# Side-chain substitutions in a nanobody against a Phytophthora RRM protein

The target was an RRM domain-containing protein from Phytophthora.

Target sequence, possibly a single domain of the protein: MLSTHVSVIGLHWKTDETRLREVFANYGTLEEADLVTPEYSSMHLWASLVYSTFDEALEATSEMNGQELDGRLLRVSIVDPPMEDDPAAN

Starting nanobody, numbered sequentially rather than by an antibody scheme: DVQLVESGGGLVQPGGSLRLSCAYSGSISSIDFMDWYRQAPGKERELVAGIEIGGTNYADSTNYADSVKGRFTISRDSAKNTVYLQMNSLKPEDTAVYYCNAIVVGFKSGKHYWGQGTQVTVSS

This is the structural model for those sequences.
């Protein structure tokens, strides 16, 4: 199964959702775009994106991995979809 | 799983220096960030310095809290699987338990691995 989920690591800490969507909507339809900060950290910002198709996720990754955004070098990769809740939990 | 072991803490006079080490092992190829945190009594845990680990063709990137910029240096020796925190010009305000943290980026979350901490005390 080909993933439509993309992780964007290395974002400038001032990046907001509007900026994120301006950049990454160029590669396809974003069903989800979420900024993630670790629980105890304000230094790290990454994003979790969901495109409508694998080809869009692949294009975003190909175009943006290793590119600078706002002076920071991005690491962009296709990632496995998150697992659902533990099946034993219900 | 990732295991982290800190060392190098101790008692030092103001203006002194210490170097903390964090040896990491286990599933280390998946680690995206390595950070140092500290927690003083009665205060919240705060990030001190961090490394964004670069991929095969990319160098590591470092970040620092404003309170330690110019005094602390974070570095990584990938051959030794160790992250260091060089702390110079230490002040009483730097007194805390220092924790090493590794972060594996997940979707909409991160998985954190923590060491047990090492005490740094800056006192005359």
């Amino acid at each position: 199964m080909l993933s439509t989920h993309v992780s964007v690591i290395g974002l400038h800490w001032k990046t907001d959702e509007t900026r994120l969507r301006e950049v990454f909507a160029n590669y396809g339809t974003l069903e989800e775009a979420d900024l993630v900060t670790p629980e105890y950290s304000s230094m790290h910002l990454w994003a979790s994106l969901v495109y409508s198709t694998f080809d869009e996720a692949l294009e975003a990754t190909s175009e943006m991995n290793g590119q600078e955004l706002d002076g920071r070098l991005l690491r962009v990769s296709i990632v496995d979809p998150p697992m659902e809740d533990d099946p034993a939990a219900n | 799983d990732v295991q982290l072991v800190e060392s190098g803490g101790g008692l030092v006079q103001p203006g002194g220096s210490l170097r903390l080490s964090c040896a990491y092992s286990g599933s280390i190829s998946s680690i995206d960030f390595m950070d140092w945190y500290r927690q003083a009594p009665g205060k919240e845990r705060e990030l001190v310095a961090g490394i964004e680990i670069g991929g095969t063709n990319y160098a590591d990137s470092t970040n620092y809290a404003d309170s330690v910029k110019g005094r602390f240096t974070i570095s990584r020796d990938s051959a030794k699987n160790t992250v260091y925190l060089q702390m110079n010009s230490l002040k009483p305000e730097d007194t805390a338990v220092y924790y090493c943290n590794a972060i594996v980026v997940g979707f909409k979350s991160g998985k954190h691995y923590w060491g047990q901490g090492t005490q740094v005390t800056v006192s005359s």

All structures and outcomes described here were computed, and none was measured in the laboratory.

## Design 1: D32E

Asp32, in the nanobody's CDR1, lay against target Ile9 and formed a salt bridge with target Arg75. Lengthening it to glutamate left predicted binding essentially unchanged. Glu32 kept both interactions, suggesting that either acid could reach the arginine. The starting nanobody remained the current lead.

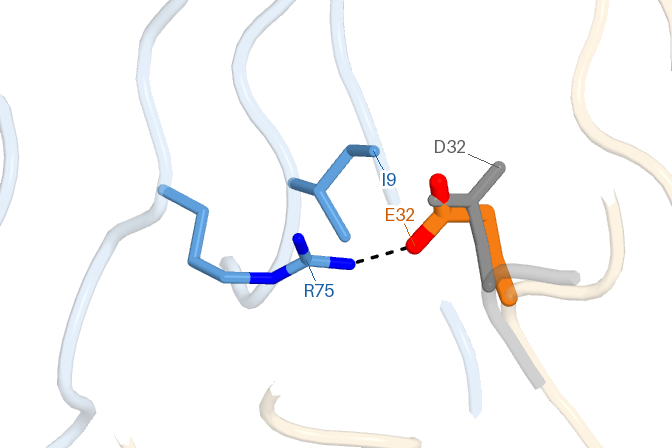
D32E beside target Ile9 and Arg75, with the old side chain in gray, the new one in orange and target residues in blue. Throughout, dashed lines are the polar contacts of just the one model drawn; only those that persist from model to model count as bonds in the text.

## Design 2: K108V

Valine replaced CDR3 Lys108, which formed salt bridges with target Glu32 and Asp34 and a backbone hydrogen bond with target Ser48. The substitution was predicted to impair binding. The complex could not be modelled reliably, but a short, uncharged side chain would presumably leave the target's acidic patch without a partner.

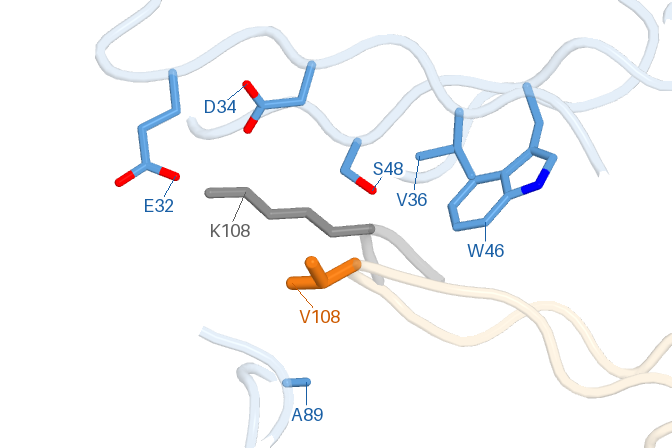
K108V with nearby target residues, including Glu32, Asp34 and Ser48.

## Design 3: F107W

Phe107 in CDR3, which rested against target His5, Ser48, Leu49, Val50 and Pro82, was changed to tryptophan. The modelled interface improved, and this design became the current lead.

Trp107 kept those contacts and also reached target Val79, so the larger indole probably covered this partly hydrophobic surface more fully. Elsewhere, binder Ser109 gained a backbone hydrogen bond to target Trp46, while binder Ile53 lost its bond to target Arg75.

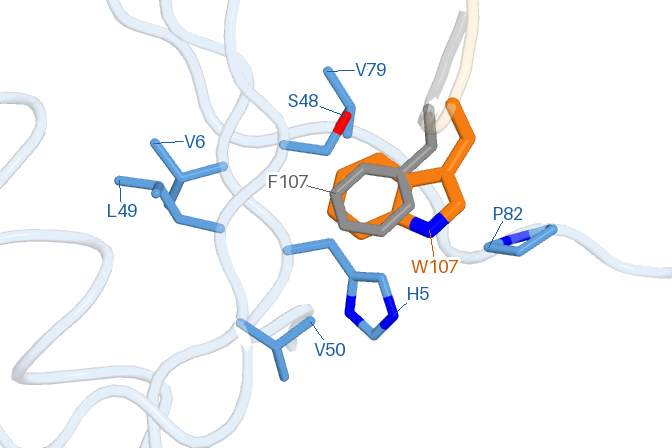
F107W among target residues including His5, Val50, Val79 and Pro82.

## Design 4: D32E

Glutamate again replaced binder Asp32, the salt-bridge partner of target Arg75, now with Trp107 in place. Predicted binding was weaker than for the current lead. Glu32 kept the salt bridge and touched target Ile9, while the backbone hydrogen bonds between CDR3 and the target rearranged. These contacts did not clearly explain the result, but a substitution that is neutral in one background need not be so in another.

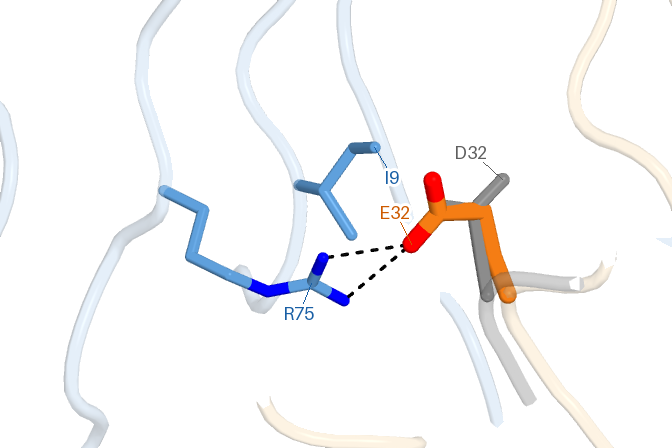
D32E in the Trp107 background, with target Ile9 and Arg75.

## Design 5: D35L

CDR1 Asp35, which sat against target His44 and hydrogen-bonded to it, was exchanged for leucine. The modelled interface deteriorated. Leu35 only grazed target Leu45, and the nanobody shifted, separating its Asp32 from target Arg75 and its Phe33 from target His44. Leucine's side chain cannot form hydrogen bonds, so the polar link to His44 may have helped to hold the binder in register.

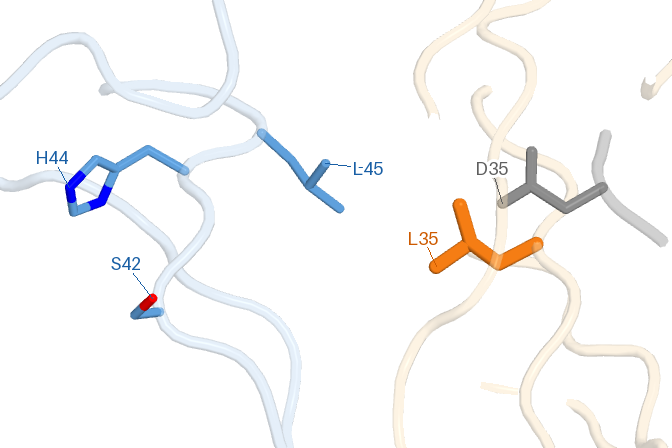
D35L near target Ser42, His44 and Leu45.

## Design 6: H112N

Asparagine replaced CDR3 His112, which made only glancing contact with target Glu39 and Tyr40. The design was expected to bind about as well as the current lead and was not carried forward. Asn112 merely brushed Glu39, consistent with a peripheral position where neither side chain contributed much.

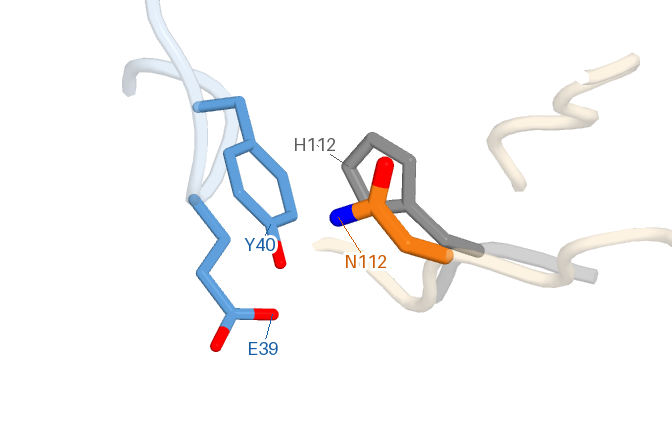
H112N beside target Glu39 and Tyr40.

## Design 7: G110H

Gly110 in CDR3, in marginal contact with target Trp46, became histidine. This was predicted to destabilize the complex. His110 settled against target Pro38 and Trp46, but binder Ile103 lost its packing with Trp46, and binder Ser109 its backbone hydrogen bond to that residue. The added ring seems to have gained contact at its neighbours' expense.

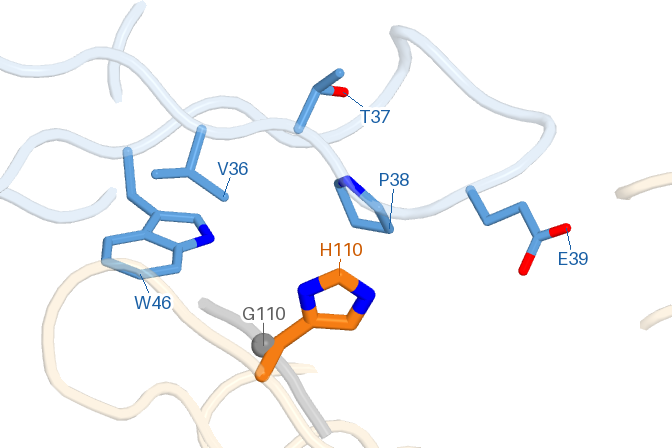
G110H with target residues including Pro38 and Trp46.

## Design 8: W107Y

Tyrosine replaced binder Trp107, which covered the target surface around His5, Val50, Val79 and Pro82. Predicted binding was much weaker, and no dependable arrangement of the complex emerged. A smaller ring was unlikely to be the whole cause, since phenylalanine had been accommodated here. The polar hydroxyl may have been poorly suited to the site.

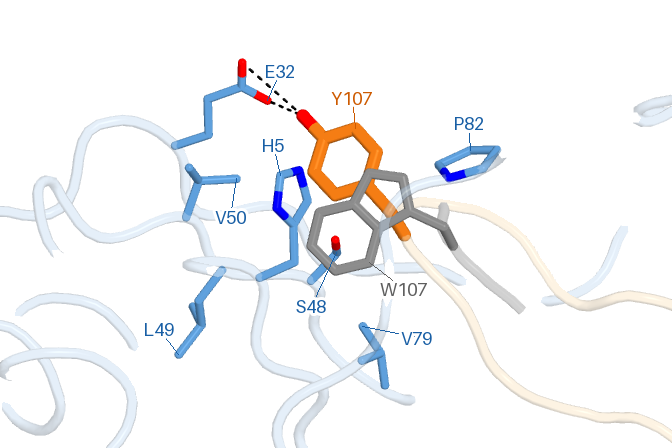
W107Y with target residues including His5, Glu32, Val50 and Val79.

## Design 9: S109Y

CDR3 Ser109, joined to target Trp46 by a backbone hydrogen bond, was changed to tyrosine. The result was expected to be a far weaker binder. Its placement on the target was too uncertain to assign contacts, although a bulky ring could plausibly have crowded this part of the loop.

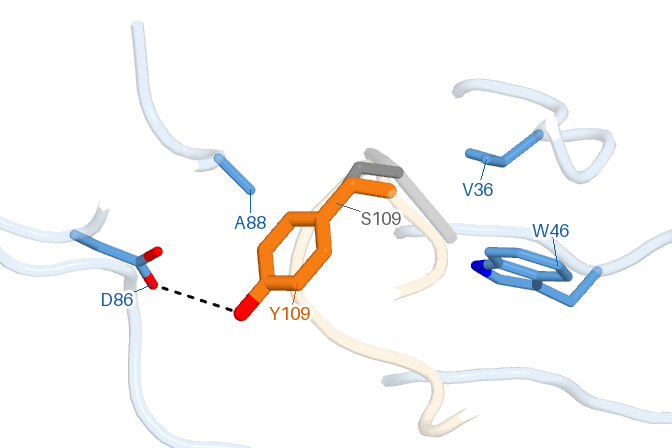
S109Y near target Val36, Trp46, Asp86 and Ala88.

## Design 10: G55E

Glutamate was introduced at CDR2 Gly55, which had no consistent contact with the target. The modelled interface neither improved nor deteriorated, so glycine was retained. Glu55 leaned on target Arg75 without forming a salt bridge. Simply bringing opposite charges near each other was apparently not enough to help.

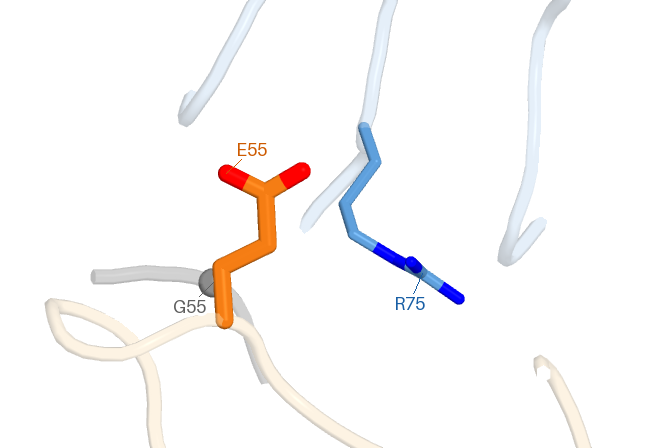
G55E beside target Arg75.

## Design 11: I53D

Ile53 in CDR2, which scarcely met target Arg75 in the current lead, was replaced by aspartate. The substitution was predicted to impair binding. Asp53 made a backbone hydrogen bond to Arg75, so the contacts did not account for the decline. Isoleucine may have helped to support the shape of the loop.

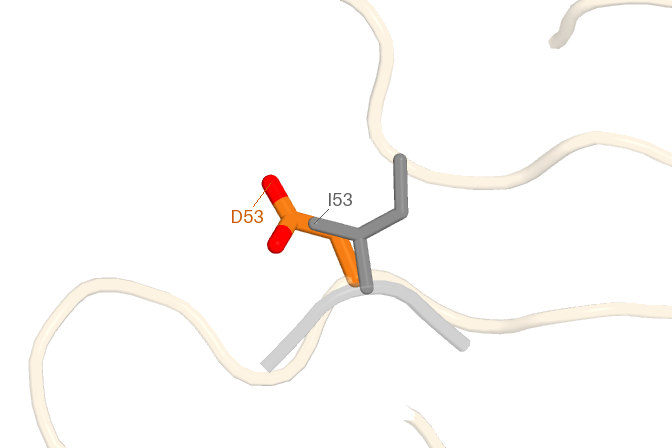
I53D, with no target residue close enough to be drawn.

## Design 12: Y58I

Isoleucine replaced CDR2 Tyr58, which lay against target Gly66 and Leu73. Predicted binding was stronger, and Y58I joined F107W in the current lead. Ile58 kept the Gly66 contact and met target Arg75 in place of Leu73. The compact, branched side chain may have fitted better beside the aliphatic part of the arginine.

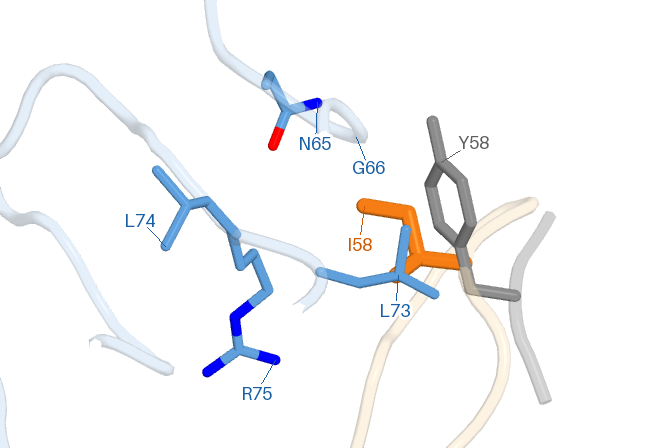
Y58I with target residues including Gly66, Leu73 and Arg75.

## Design 13: S109T

Binder Ser109, with its backbone hydrogen bond to target Trp46, was changed to threonine. There was no appreciable change in predicted binding, and serine stayed. Thr109 preserved the bond. Taken with S109Y, this suggested room for an extra methyl group but not for an aromatic ring.

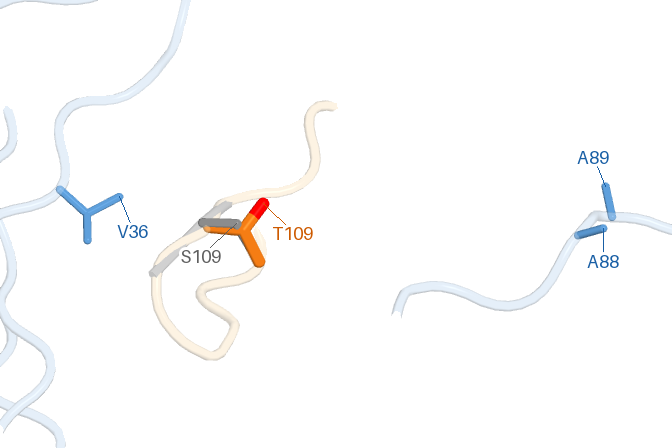
S109T near target Val36, Ala88 and Ala89.

## Design 14: W107F

Binder Trp107, which contacted target His5, Ser48, Leu49, Val50, Val79 and Pro82, was returned to phenylalanine. The modelled interface deteriorated. Phe107 retained all of these partners except Val79, mirroring design 3 and supporting the inference that the indole's extra reach mattered.

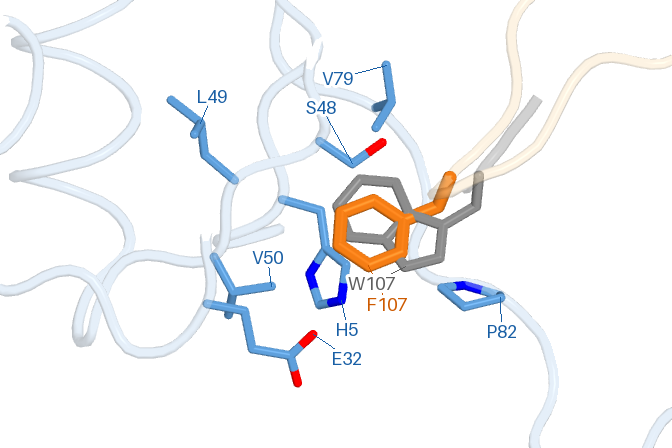
W107F among target residues including His5, Val50, Val79 and Pro82.

## Design 15: W107H

Histidine was next substituted for binder Trp107 on the same target surface. This was predicted to destabilize the complex severely. His107 hydrogen-bonded to target His5, Glu32 and Ser48 but gave up packing with Leu49, Val50 and Val79. Because polar groups must shed water to pair with each other, the new bonds probably could not repay the lost hydrophobic contact.

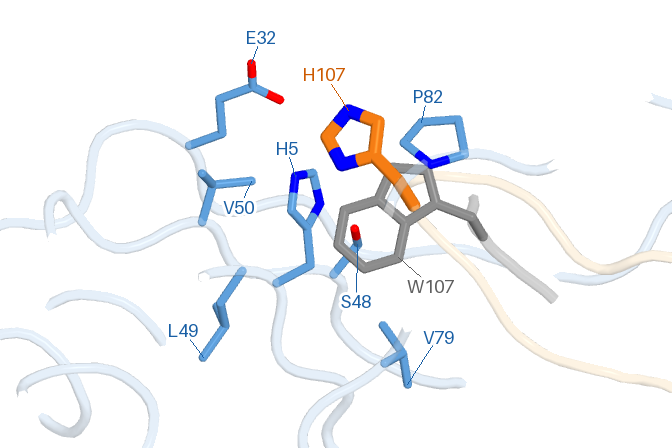
W107H with target residues including His5, Glu32, Ser48 and Val50.

## Design 16: V105F

CDR3 Val105, nestled against target Ile9 and Trp46, was enlarged to phenylalanine. Predicted binding became much weaker. Phe105 still touched Trp46 but met target Ser7 instead of Ile9, and binder Ser109 lost its backbone bond to Trp46. The ring was probably too large for the space that valine occupied.

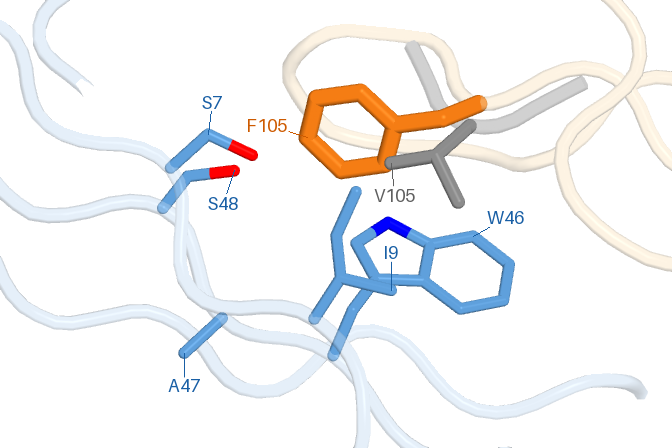
V105F with target residues including Ser7, Ile9 and Trp46.

## Design 17: F33G

Glycine replaced CDR1 Phe33, which spanned target Ile9, His44 and Trp46. The modelled interface deteriorated sharply. Gly33 made no lasting contact, and binder Tyr37 parted from target Tyr40. Although binder Ile103 picked up His44, removing the ring most likely left a hydrophobic patch poorly covered.

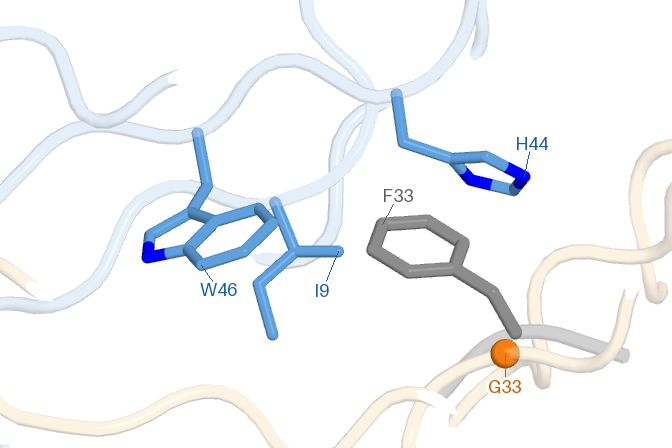
F33G facing target Ile9, His44 and Trp46.

## Design 18: G106Y

Gly106 in CDR3, which only skimmed target Trp46 and Ser48, was changed to tyrosine. The substitution was predicted to stabilize the complex and was added to the current lead.

Tyr106 lay against Pro82, Asp86 and Ala88 in the target's C-terminal segment and hydrogen-bonded to Asp86. Binder Trp107 also reached Ala88 and gained backbone hydrogen bonds to target Trp46 and Ser48, as binder Ser109 and Lys108 lost theirs. The benefit probably came from engaging new surface with both a ring and a hydroxyl.

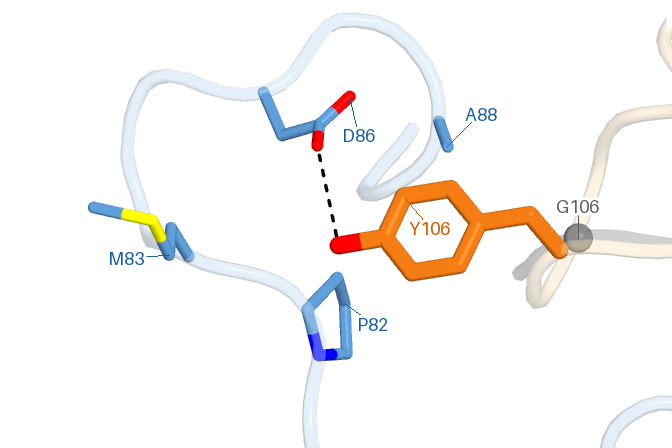
G106Y beside target Pro82, Met83, Asp86 and Ala88.

## Design 19: W107F

With Tyr106 present, phenylalanine again replaced binder Trp107, whose contacts now extended to target Ala88 and Ala89. This design was expected to be a weaker binder than the current lead. Phe107 touched target Asp80 and Pro81 but left Ser48, Leu49, Val50, Val79 and Ala88, and binder Tyr106 lost target Pro82. The neighbouring tyrosine apparently did not compensate for the smaller ring.

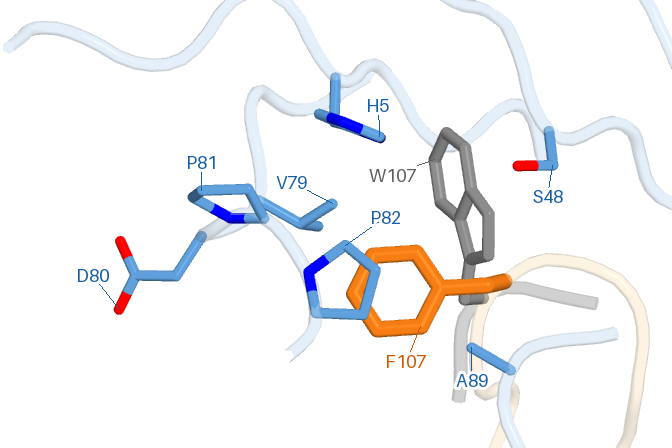
W107F in the Tyr106 background, with target residues including His5, Val79, Pro81 and Pro82.

## The resulting nanobody

Design 18 was the best overall. It combined Y58I, G106Y and F107W, and its predicted binding was much stronger than that of the starting nanobody.

Final sequence: DVQLVESGGGLVQPGGSLRLSCAYSGSISSIDFMDWYRQAPGKERELVAGIEIGGTNIADSTNYADSVKGRFTISRDSAKNTVYLQMNSLKPEDTAVYYCNAIVVYWKSGKHYWGQGTQVTVSS

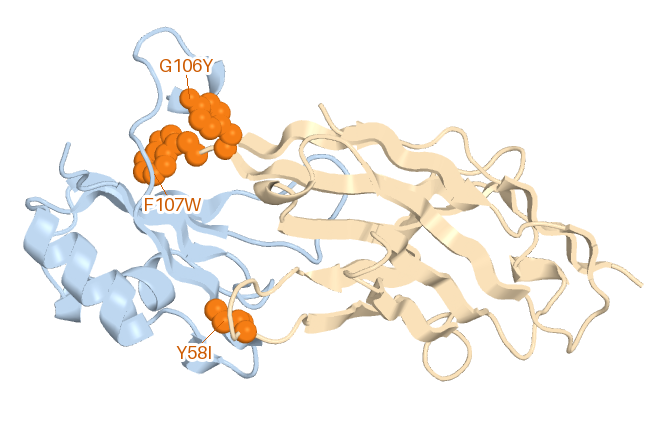
The whole final complex, with the target in pale blue, the binder in pale orange and the side chains of Ile58, Tyr106 and Trp107 as orange spheres.

## What this target wants from a binder

The predictions favored a CDR3 with tryptophan at position 107, covering the target surface around His5, Val50, Val79 and Pro82, and tyrosine at 106, reaching target Asp86 and Ala88. Around these they favored a compact valine at 105 against target Ile9 and Trp46, a positively charged lysine at 108 opposite target Glu32 and Asp34, serine or threonine at 109, and glycine at 110.

In CDR1, the preferred residues were an aromatic Phe33 over target Ile9, His44 and Trp46, a hydrogen-bonding Asp35 beside target His44, and Asp32 paired with target Arg75. In CDR2, isoleucine was preferred at both 53 and 58. Binder positions 55 and 112 were indifferent to the one substitution tried at each.

The predictions argued against smaller or more polar rings at binder position 107, added rings at 105, 109 and 110, loss of the ring at 33, and hydrophobic replacements for Asp35 or Lys108. They also suggested that a new contact or hydrogen bond is a poor trade when it displaces the packing on target Ile9, Trp46 or Val50.